# Designing a minibinder for GTP cyclohydrolase I

The target is GTP cyclohydrolase I from Pseudomonadota, the enzyme that begins bacterial folate synthesis. The site is a beta-sheet surface with its neighbouring loops and helix.

Target sequence: MTPYDSTTPEKDSSIASQLEPVEHRPSREDAEKAVELLLRWAGDDPSREGLVDTPARVVRAYEEFFSGYQEDPEDMLARTFEEVEGYDDMVMLRGIDLQSHCEHHMVPILGQAHIAYLPDRRVVGISKLARVLDSFGRRLQTQETMTAQVANAIQNALKPKGVAILV

The starting binder has 89 residues: VRNIKVVFFKKLSEEEQEKYFDKLMKLRKRYKELAEKGEVDEELELRSIFLTEMMLNFPIKNKKLRRRIKKAAREFFEEIRKAREEANQ

A model of the two together, with the target as the first chain:
Amino acid sequence: MTPYDSTTPEKDSSIASQLEPVEHRPSREDAEKAVELLLRWAGDDPSREGLVDTPARVVRAYEEFFSGYQEDPEDMLARTFEEVEGYDDMVMLRGIDLQSHCEHHMVPILGQAHIAYLPDRRVVGISKLARVLDSFGRRLQTQETMTAQVANAIQNALKPKGVAILV
Amino acid sequence: VRNIKVVFFKKLSEEEQEKYFDKLMKLRKRYKELAEKGEVDEELELRSIFLTEMMLNFPIKNKKLRRRIKKAAREFFEEIRKAREEANQ
Repeated sequence: MTPYDSTTPEKDSSIASQLEPVEHRPSREDAEKAVELLLRWAGDDPSREGLVDTPARVVRAYEEFFSGYQEDPEDMLARTFEEVEGYDDMVMLRGIDLQSHCEHHMVPILGQAHIAYLPDRRVVGISKLARVLDSFGRRLQTQETMTAQVANAIQNALKPKGVAILV
Repeated sequence: VRNIKVVFFKKLSEEEQEKYFDKLMKLRKRYKELAEKGEVDEELELRSIFLTEMMLNFPIKNKKLRRRIKKAAREFFEEIRKAREEANQ
């Protein structure tokens, strides 16, 4: 049996750490049992025809809803961006669909977001801005947290003169 | 009134600040021209709002420029309000 070395600091491989599932992630079966328990708590019968498959459906939906935890949005901006010298105009993308879930009650957040930055030397394809927002949105969120995360990702990847986000 | 988050990471020279102010005034002029024709250009409006908010958040030490920006911002937001009301009639 190999002893666990709890005194070793985390390795500096932060990218791998960001892409890993959370520690102690339960099995799918356990996640489904938790949904079943919530159905009984709500006062319904999980074995009835309309609900017998609901735990599996919810867990599959949550995999999609929260798949952003497995992604690194900053990396999306770094891998495909182009350097453009002398770019002075504001880059803006408006009307980005926002689909997220509130961290307080896990209920949907639906709306639109708009992103603008003043480039210094680097720009990125406009579709990447939408992908970054979408990735942060596929997590449990608040509006304030998500806007800060998107702004920071753009800052770190593009180092712009400024960033503005409207949600 | 809107929840716009503005973040700045680089210090701008006074020359750059004046250049962006000039761009803002040009965008505002174009917006007003279209609004007088009964046209509300949503992209131009939003671009102008973002630049206005960015200018309001610049760490501008020049008091005269700072006052000009605040005045321009108040006037512009009033112009937006009026244009939106007229478009709804």

The binder's first strand runs beside the target strand containing Val163 and Ile165, and its second helix lies across the sheet near Met90 and Leu118. Below, residues numbered 88 or higher belong to the target, and lower numbers belong to the binder.

All structures and effects on binding are computed from predicted interfaces, not measured. Each candidate is compared with the parent, the best design so far, and its substitutions carry forward only if it improves on that parent.

## Candidate 1

Asn3Leu, Val6Met and Val7Asp alter the binder strand, and Leu51Ile the second helix. Asn3 and Val6 only graze the target, Val7 makes a backbone hydrogen bond with Val163, and Leu51 rests on Met90.

Predicted affinity is about unchanged. The pose shifts: Leu3 meets Thr147, Ala148 and Ala151 and takes over the backbone bond to Ile165, while Asp7 loses contact. Gains and losses may cancel.

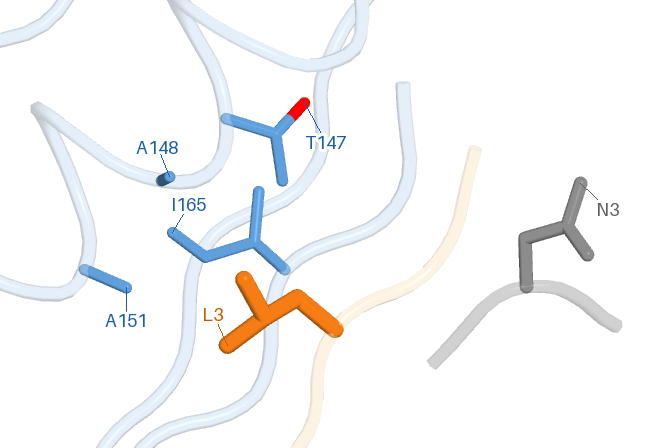
Asn3Leu near Thr147, Ala148, Ala151 and Ile165, with the old binder overlaid on the new pose (old side chain gray, new orange, target blue). Throughout, dashed lines are the polar contacts of just the one model drawn; a bond that most other predictions lack is treated as absent in the text.

## Candidate 2

Lys19Leu and Glu42Tyr replace residues that form salt bridges with Asp88 and Arg94, respectively.

The modelled interaction holds steady. Neither new residue keeps a stable contact, but Glu43 now pairs with Arg94. The two original bridges seem dispensable, perhaps partly because a neighbour can substitute.

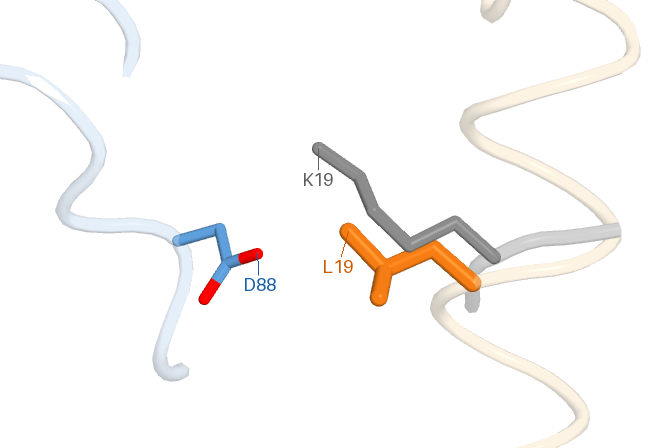
Lys19Leu beside target Asp88.

## Candidate 3

This candidate combines Ile4Leu, Lys23Asn, Glu43Lys and Met54Asn. In the parent, Ile4 touches Leu166, Lys23 pairs with Asp89, Glu43 lies against Met92 and Arg94, and Met54 covers Met90, Ala116, Leu118, Val163 and Ala164.

It is expected to be a far weaker binder, and no reliable pose emerges. Plausible causes include a polar amide on a hydrophobic patch and a positive charge beside Arg94, though neither is isolated.

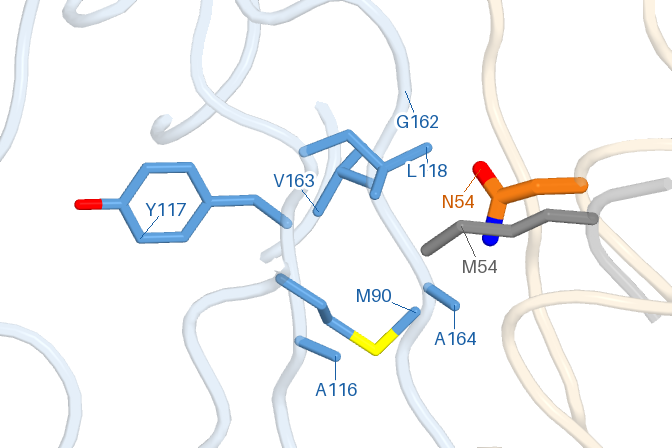
Met54Asn with target Met90, Ala116, Leu118 and Ala164.

## Candidate 4

Ile4Phe, Val7Phe and Glu43Ile make three positions more hydrophobic. The old residues contact Leu166, the Val163 backbone, and Met92 and Arg94, respectively.

Predicted binding stays level. Phe4 still touches Leu166, Phe7 keeps the backbone bond while reaching Thr147 and Ala151, and Ile43 leans on Arg94, which loses its bridge to Glu42. Extra hydrophobic bulk here brings no evident net benefit.

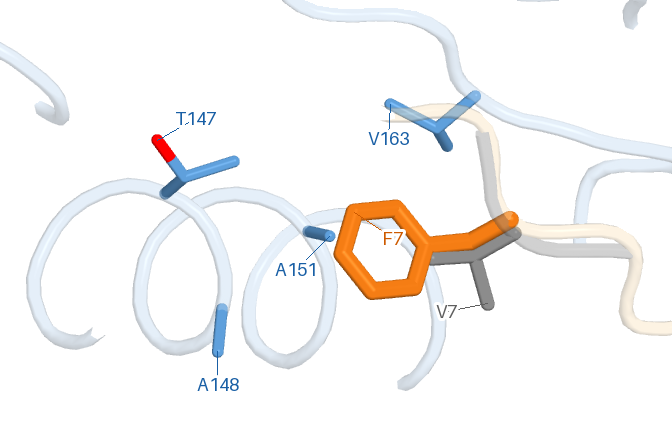
Val7Phe near target Thr147, Ala151 and Val163.

## Candidate 5

The substitutions are Phe8His, Leu12Ala and Leu46Trp. Phe8 lies against Lys161 and Gly162, Leu12 against Lys161, and Leu46 against Met92, Arg94 and His114.

The set is predicted to impair binding. His8 hydrogen-bonds to Asn152 and Trp46 adds Leu166, but Ala12 loses contact and Tyr20 loses its hydrogen bond to Lys161. Looser packing around Lys161, or a poor fit for tryptophan, may outweigh the additions.

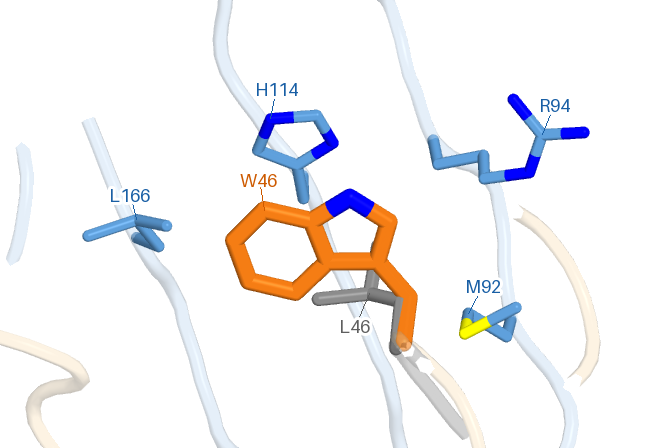
Leu46Trp with target Met92, Arg94, His114 and Leu166.

## Candidate 6

Phe9Gly, Leu46Glu and Leu51Thr replace three hydrophobic residues. Phe9 contacts Gln155 and Val163, Leu46 spans Met92, Arg94 and His114, and Leu51 meets Met90.

Predicted affinity is lower. Glu46 gains a salt bridge with Arg94 and a hydrogen bond to His114 but leaves Met92, while Gly9 and Thr51 hardly reach the target. The polar gains probably cannot repay the lost packing.

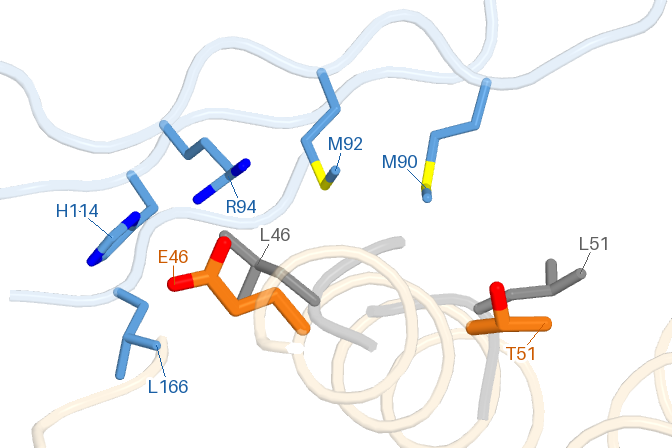
Leu46Glu and Leu51Thr near target Met90, Met92, Arg94 and His114.

## Candidate 7

Val7Gln changes the residue bonded to the Val163 backbone. Met54Phe changes the one covering Met90, Ala116, Leu118, Val163 and Ala164.

The pair is predicted to improve binding and becomes the parent. Gln7 preserves the backbone bond, and Phe54 keeps methionine's contacts while adding Gly162. A flat, rigid ring plausibly suits a surface floored by alanine and glycine, although glutamine may contribute too.

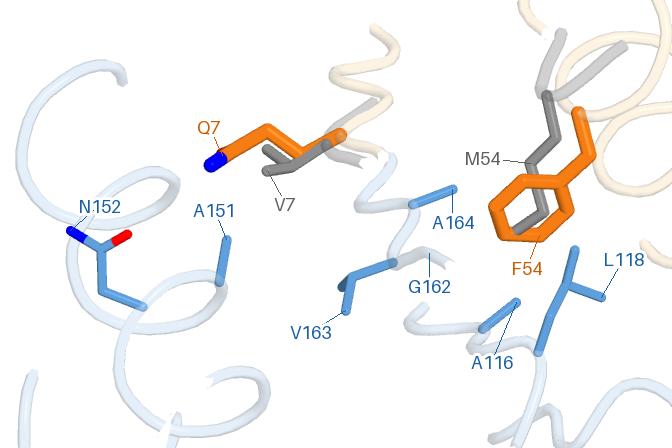
Met54Phe and Val7Gln with target Ala116, Leu118, Asn152, Gly162 and Val163.

## Candidate 8

Lys10Tyr replaces a residue that pairs with Asp120 and hydrogen-bonds to the Lys159 backbone. Phe54Tyr adds a hydroxyl to the ring on the hydrophobic patch.

The modelled interaction gets much weaker. Tyr10 has no lasting contact, and Tyr54 retains only Leu118 and Gly162. The hydroxyl may be costly to bury, but losing lysine's polar contacts could matter as well.

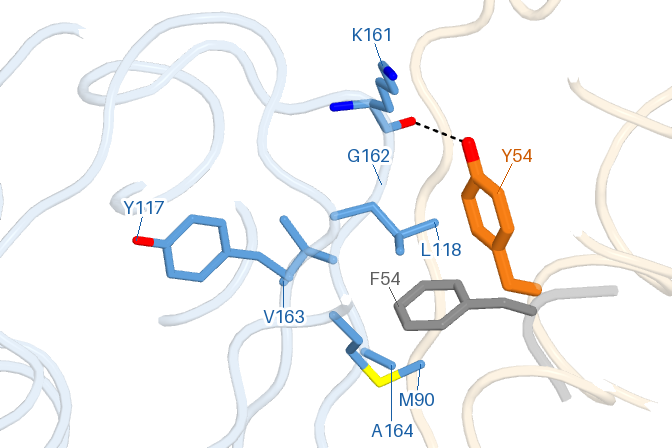
Phe54Tyr near target Met90, Leu118, Gly162 and Ala164.

## Candidate 9

Here the changes are Lys5His, Glu43Asp and Glu86Ala. Lys5 touches Thr147 and Ala148 and bonds to the Ile165 backbone. Glu43 touches Met92 and now pairs with Arg94, while Glu86 has no stable target contact.

Predicted affinity is higher, so all three carry forward. His5 keeps Thr147 and the backbone bond, Asp43 keeps the salt bridge, and Ala86 remains off the interface. These contacts do not explain the gain.

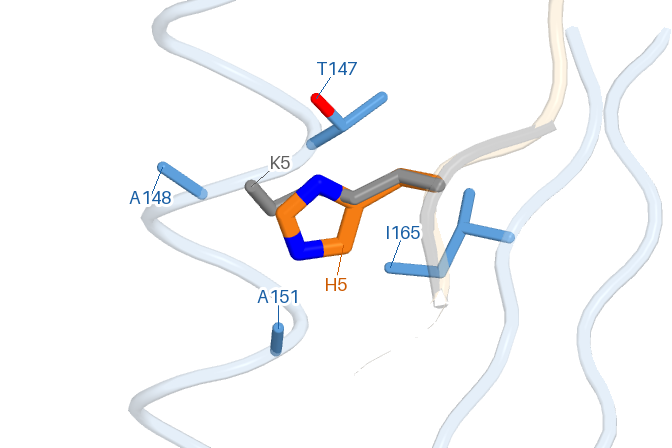
Lys5His near target Thr147, Ala148 and Ile165.

## Candidate 10

Phe8Tyr, Phe50Arg and Phe54Tyr change three phenylalanines. Phe8 now touches Leu118, Phe50 spreads across the sheet from Met90 and Met92 to Ala164 and Leu166, and Phe54 covers the adjoining patch.

The combination is expected to reduce affinity sharply, and the model finds no dependable pose. Placing a charge and a hydroxyl on the hydrophobic centre is the likely problem.

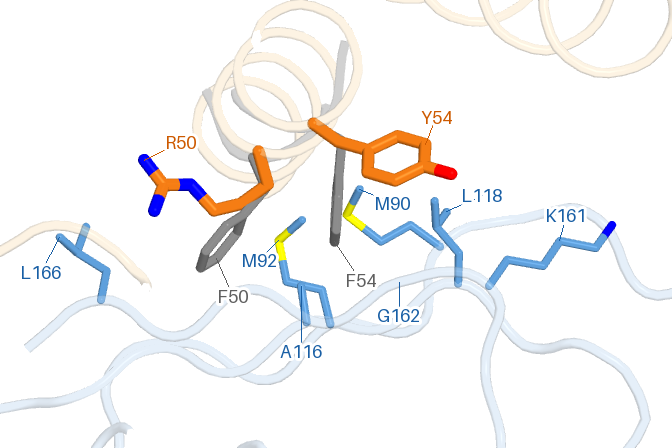
Phe50Arg and Phe54Tyr with target Met90, Met92, Ala116, Leu118 and Leu166.

## Candidate 11

This candidate carries Asn3Lys, Phe8Val, Phe9Glu and Met25Leu. Asn3 brushes the end of the target strand, and Phe8 touches Leu118. Phe9 contacts Gln155, Pro160, Gly162 and Val163 and bonds to the Lys161 backbone. Met25 is off the interface.

It is expected to be a stronger binder and becomes the parent. Lys3 pairs with Glu144 and bonds to the Val167 backbone. Glu9 keeps Gln155 and its backbone bond, while Val8 makes only glancing contact. Better anchoring of the strand's start may help, and neither aromatic ring appears essential.

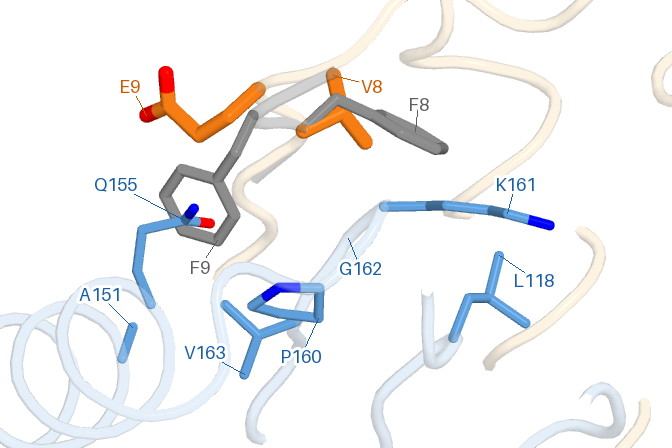
Phe9Glu and Phe8Val near target Leu118, Gln155, Lys161 and Gly162.

## Candidate 12

Lys3Val, His5Ile and Val6Tyr alter strand residues that contact, in turn, Glu144 and Val167; Thr147, Ala148 and Ile165; and Ala164. Asp43Lys reverses the charge paired with Arg94.

Predicted affinity is much lower. The strand pairing slips, with Ile4 now bonding to Ile165 and Tyr6 to Val163. The salt bridges from positions 3 and 43 disappear, and Lys43 sits against Arg94. Both the slip and charge repulsion could contribute.

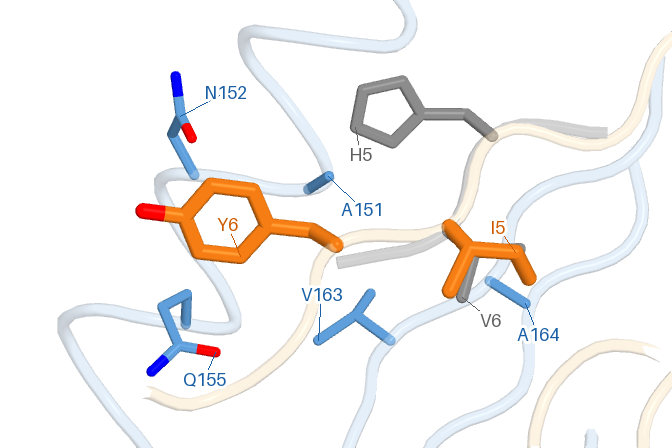
Val6Tyr and His5Ile near target Gln155, Val163 and Ala164, with the old binder overlaid on the new pose.

## Candidate 13

The substitutions are Val1Gly, Lys3His and Lys19Arg. Val1 grazes Val167, Lys3 pairs with Glu144 and bonds to the Val167 backbone, and Lys19 pairs with Asp88.

Expected affinity hardly moves. His3 keeps the backbone bond and trades the salt bridge for a hydrogen bond to Thr147, while Arg19 preserves its charge pair. The Glu144 bridge therefore looks replaceable.

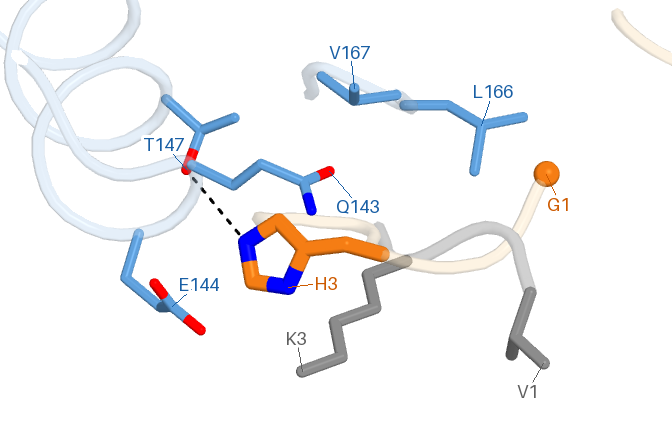
Lys3His and Val1Gly near target Glu144, Thr147 and Val167.

## Candidate 14

Glu9Lys, Leu12Tyr and Leu46Met come together. Glu9 contacts Gln155 and the Lys161 backbone, Leu12 skims Lys161, and Leu46 rests on Met92, Arg94 and His114.

The modelled interaction gets weaker. Lys9 takes the Asp120 salt bridge from Lys10, Tyr12 bonds to the Lys161 backbone, and Met46 adds Leu166. Displacing Lys10 may be costly, as may exchanging leucine for a more flexible chain.

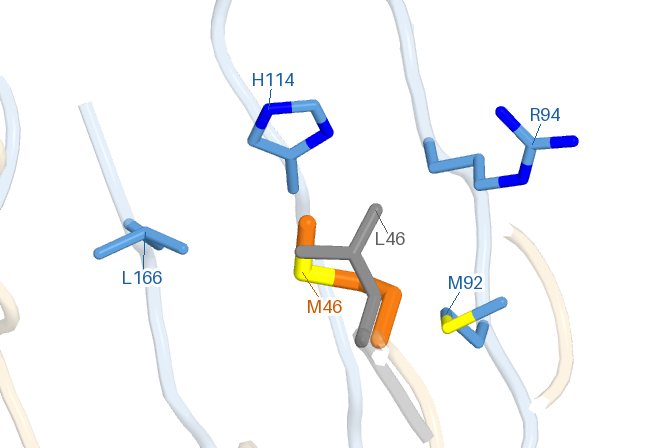
Leu46Met with target Met92, Arg94, His114 and Leu166.

## Candidate 15

This candidate has Arg2Asp, Val8Ile and Phe54Trp. Arg2 lies along Leu166 and Val167, Val8 brushes Lys161 and Gly162, and Phe54 occupies the patch around Ala116 and Leu118.

The set is predicted to impair binding severely. Asp2 retains only Leu166. Trp54 adds Tyr117 and a hydrogen bond to the Val163 backbone, yet Val6, Lys10 and Phe50 each lose a contact. The larger ring may disturb its neighbours, though it is not tested alone.

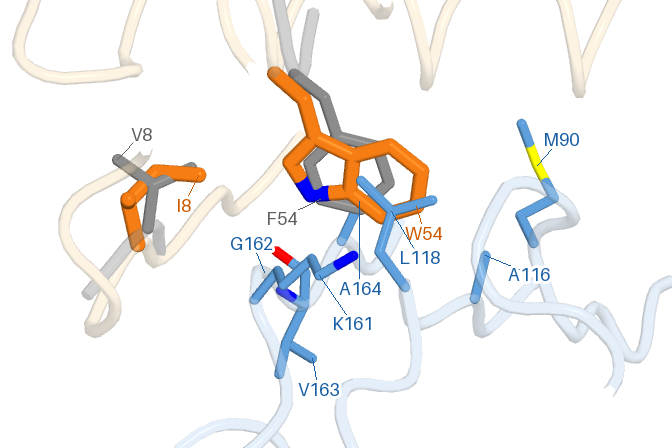
Phe54Trp and Val8Ile near target Ala116, Leu118, Gly162 and Val163.

## Candidate 16

Val8Ile returns with Lys10Arg and Phe50Trp. Val8 makes little contact, Lys10 engages Asp120, Lys159 and Lys161, and Phe50 spans the sheet from Met92 to Leu166.

This is expected to be a much weaker binder. Arg10 keeps Asp120 but loses Lys159 and brings its charge close to Lys161. Trp50 loses Met92, and Lys3 loses its backbone bond. Repulsion and excess bulk are both plausible causes, and Ile8 cannot be excluded.

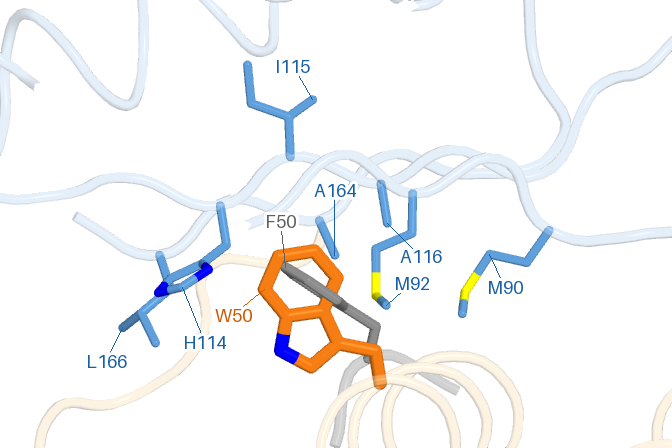
Phe50Trp with target Met90, Met92, His114, Ala116 and Leu166.

## Candidate 17

Lys3Leu and Asp43Met replace the partners of Glu144 and Arg94. Phe50Leu and Phe54Ser shrink the two residues covering the sheet's hydrophobic centre.

Predicted affinity falls steeply. Both salt bridges vanish, Ser54 scarcely reaches Leu118, and Leu50 moves onto the patch Phe54 occupied, leaving Met92 and Leu166. One leucine probably cannot do the work of two rings.

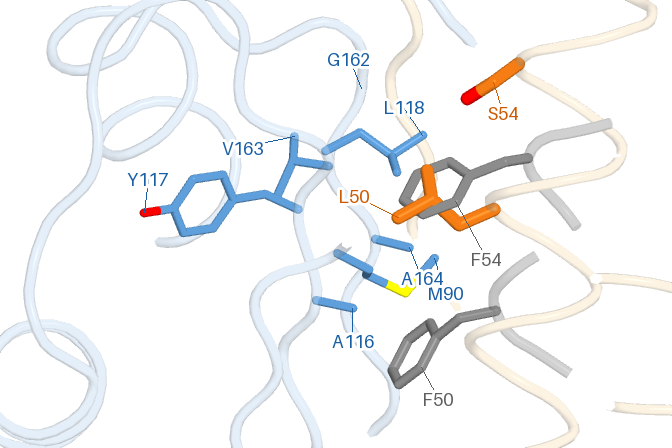
Phe50Leu and Phe54Ser near target Met90, Ala116, Leu118 and Ala164.

## Candidate 18

Glu16Val replaces a residue paired with Lys161, and Asp41Thr changes a loop residue with no stable target contact.

The modelled interaction is essentially the same. Val16 rests against Lys161, and Thr41 stays clear of the target. This salt bridge also seems optional, perhaps because packing against lysine's long chain compensates.

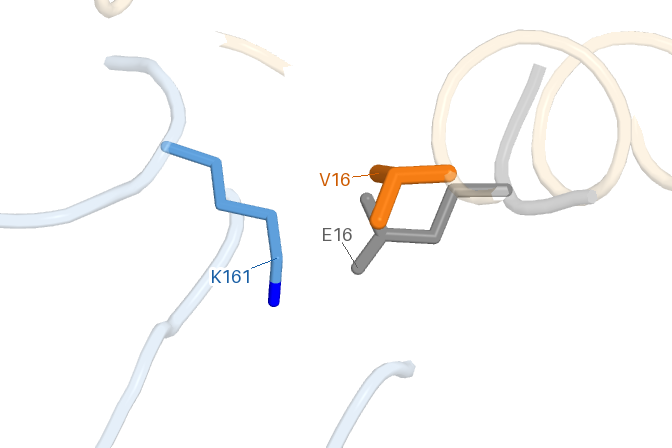
Glu16Val beside target Lys161.

## What the predictions favor

The best design is candidate 11: VRKIHVQVEKKLSEEEQEKYFDKLLKLRKRYKELAEKGEVDEDLELRSIFLTEFMLNFPIKNKKLRRRIKKAAREFFEEIRKAREAANQ

It carries Asn3Lys, Lys5His, Val7Gln, Phe8Val, Phe9Glu, Met25Leu, Glu43Asp, Met54Phe and Glu86Ala. It is predicted to bind far more strongly than the starting design, with a confidently modelled interface.

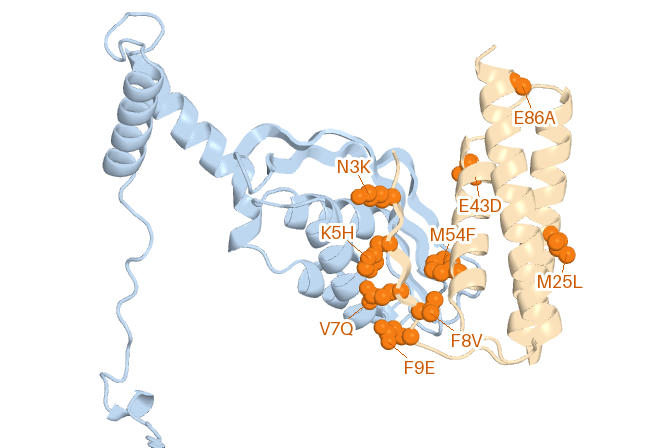
The final complex, with the target pale blue, the binder pale orange and side chains that differ from the start as orange spheres.

Because substitutions come in groups, the preferences at individual positions are inferences. The predictions favor a hydrophobic centre of phenylalanines at binder positions 50 and 54, covering target Met90, Met92, Ala116, Leu118, Ala164 and Leu166, with Leu46 alongside. Every candidate replacing either phenylalanine or Leu46 has lower predicted affinity.

They also favor an intact strand pairing, with binder positions 3, 5, 7 and 9 bonded to the backbones of Val167, Ile165, Val163 and Lys161. Polar side chains suit these positions: lysine or histidine at 3, histidine at 5, glutamine at 7 near Asn152, and glutamate at 9.

At the rim, the favored residues are lysine at 10, facing Asp120, and aspartate at 43, facing Arg94, though a candidate with isoleucine at 43 is tolerated. The salt bridges from positions 16, 19 and 42 appear less important.

The designs to avoid put polar, charged, small or oversized side chains at 50 and 54, place lysine at 43 beside Arg94, or let the strand slip while giving up its neighbouring salt bridges.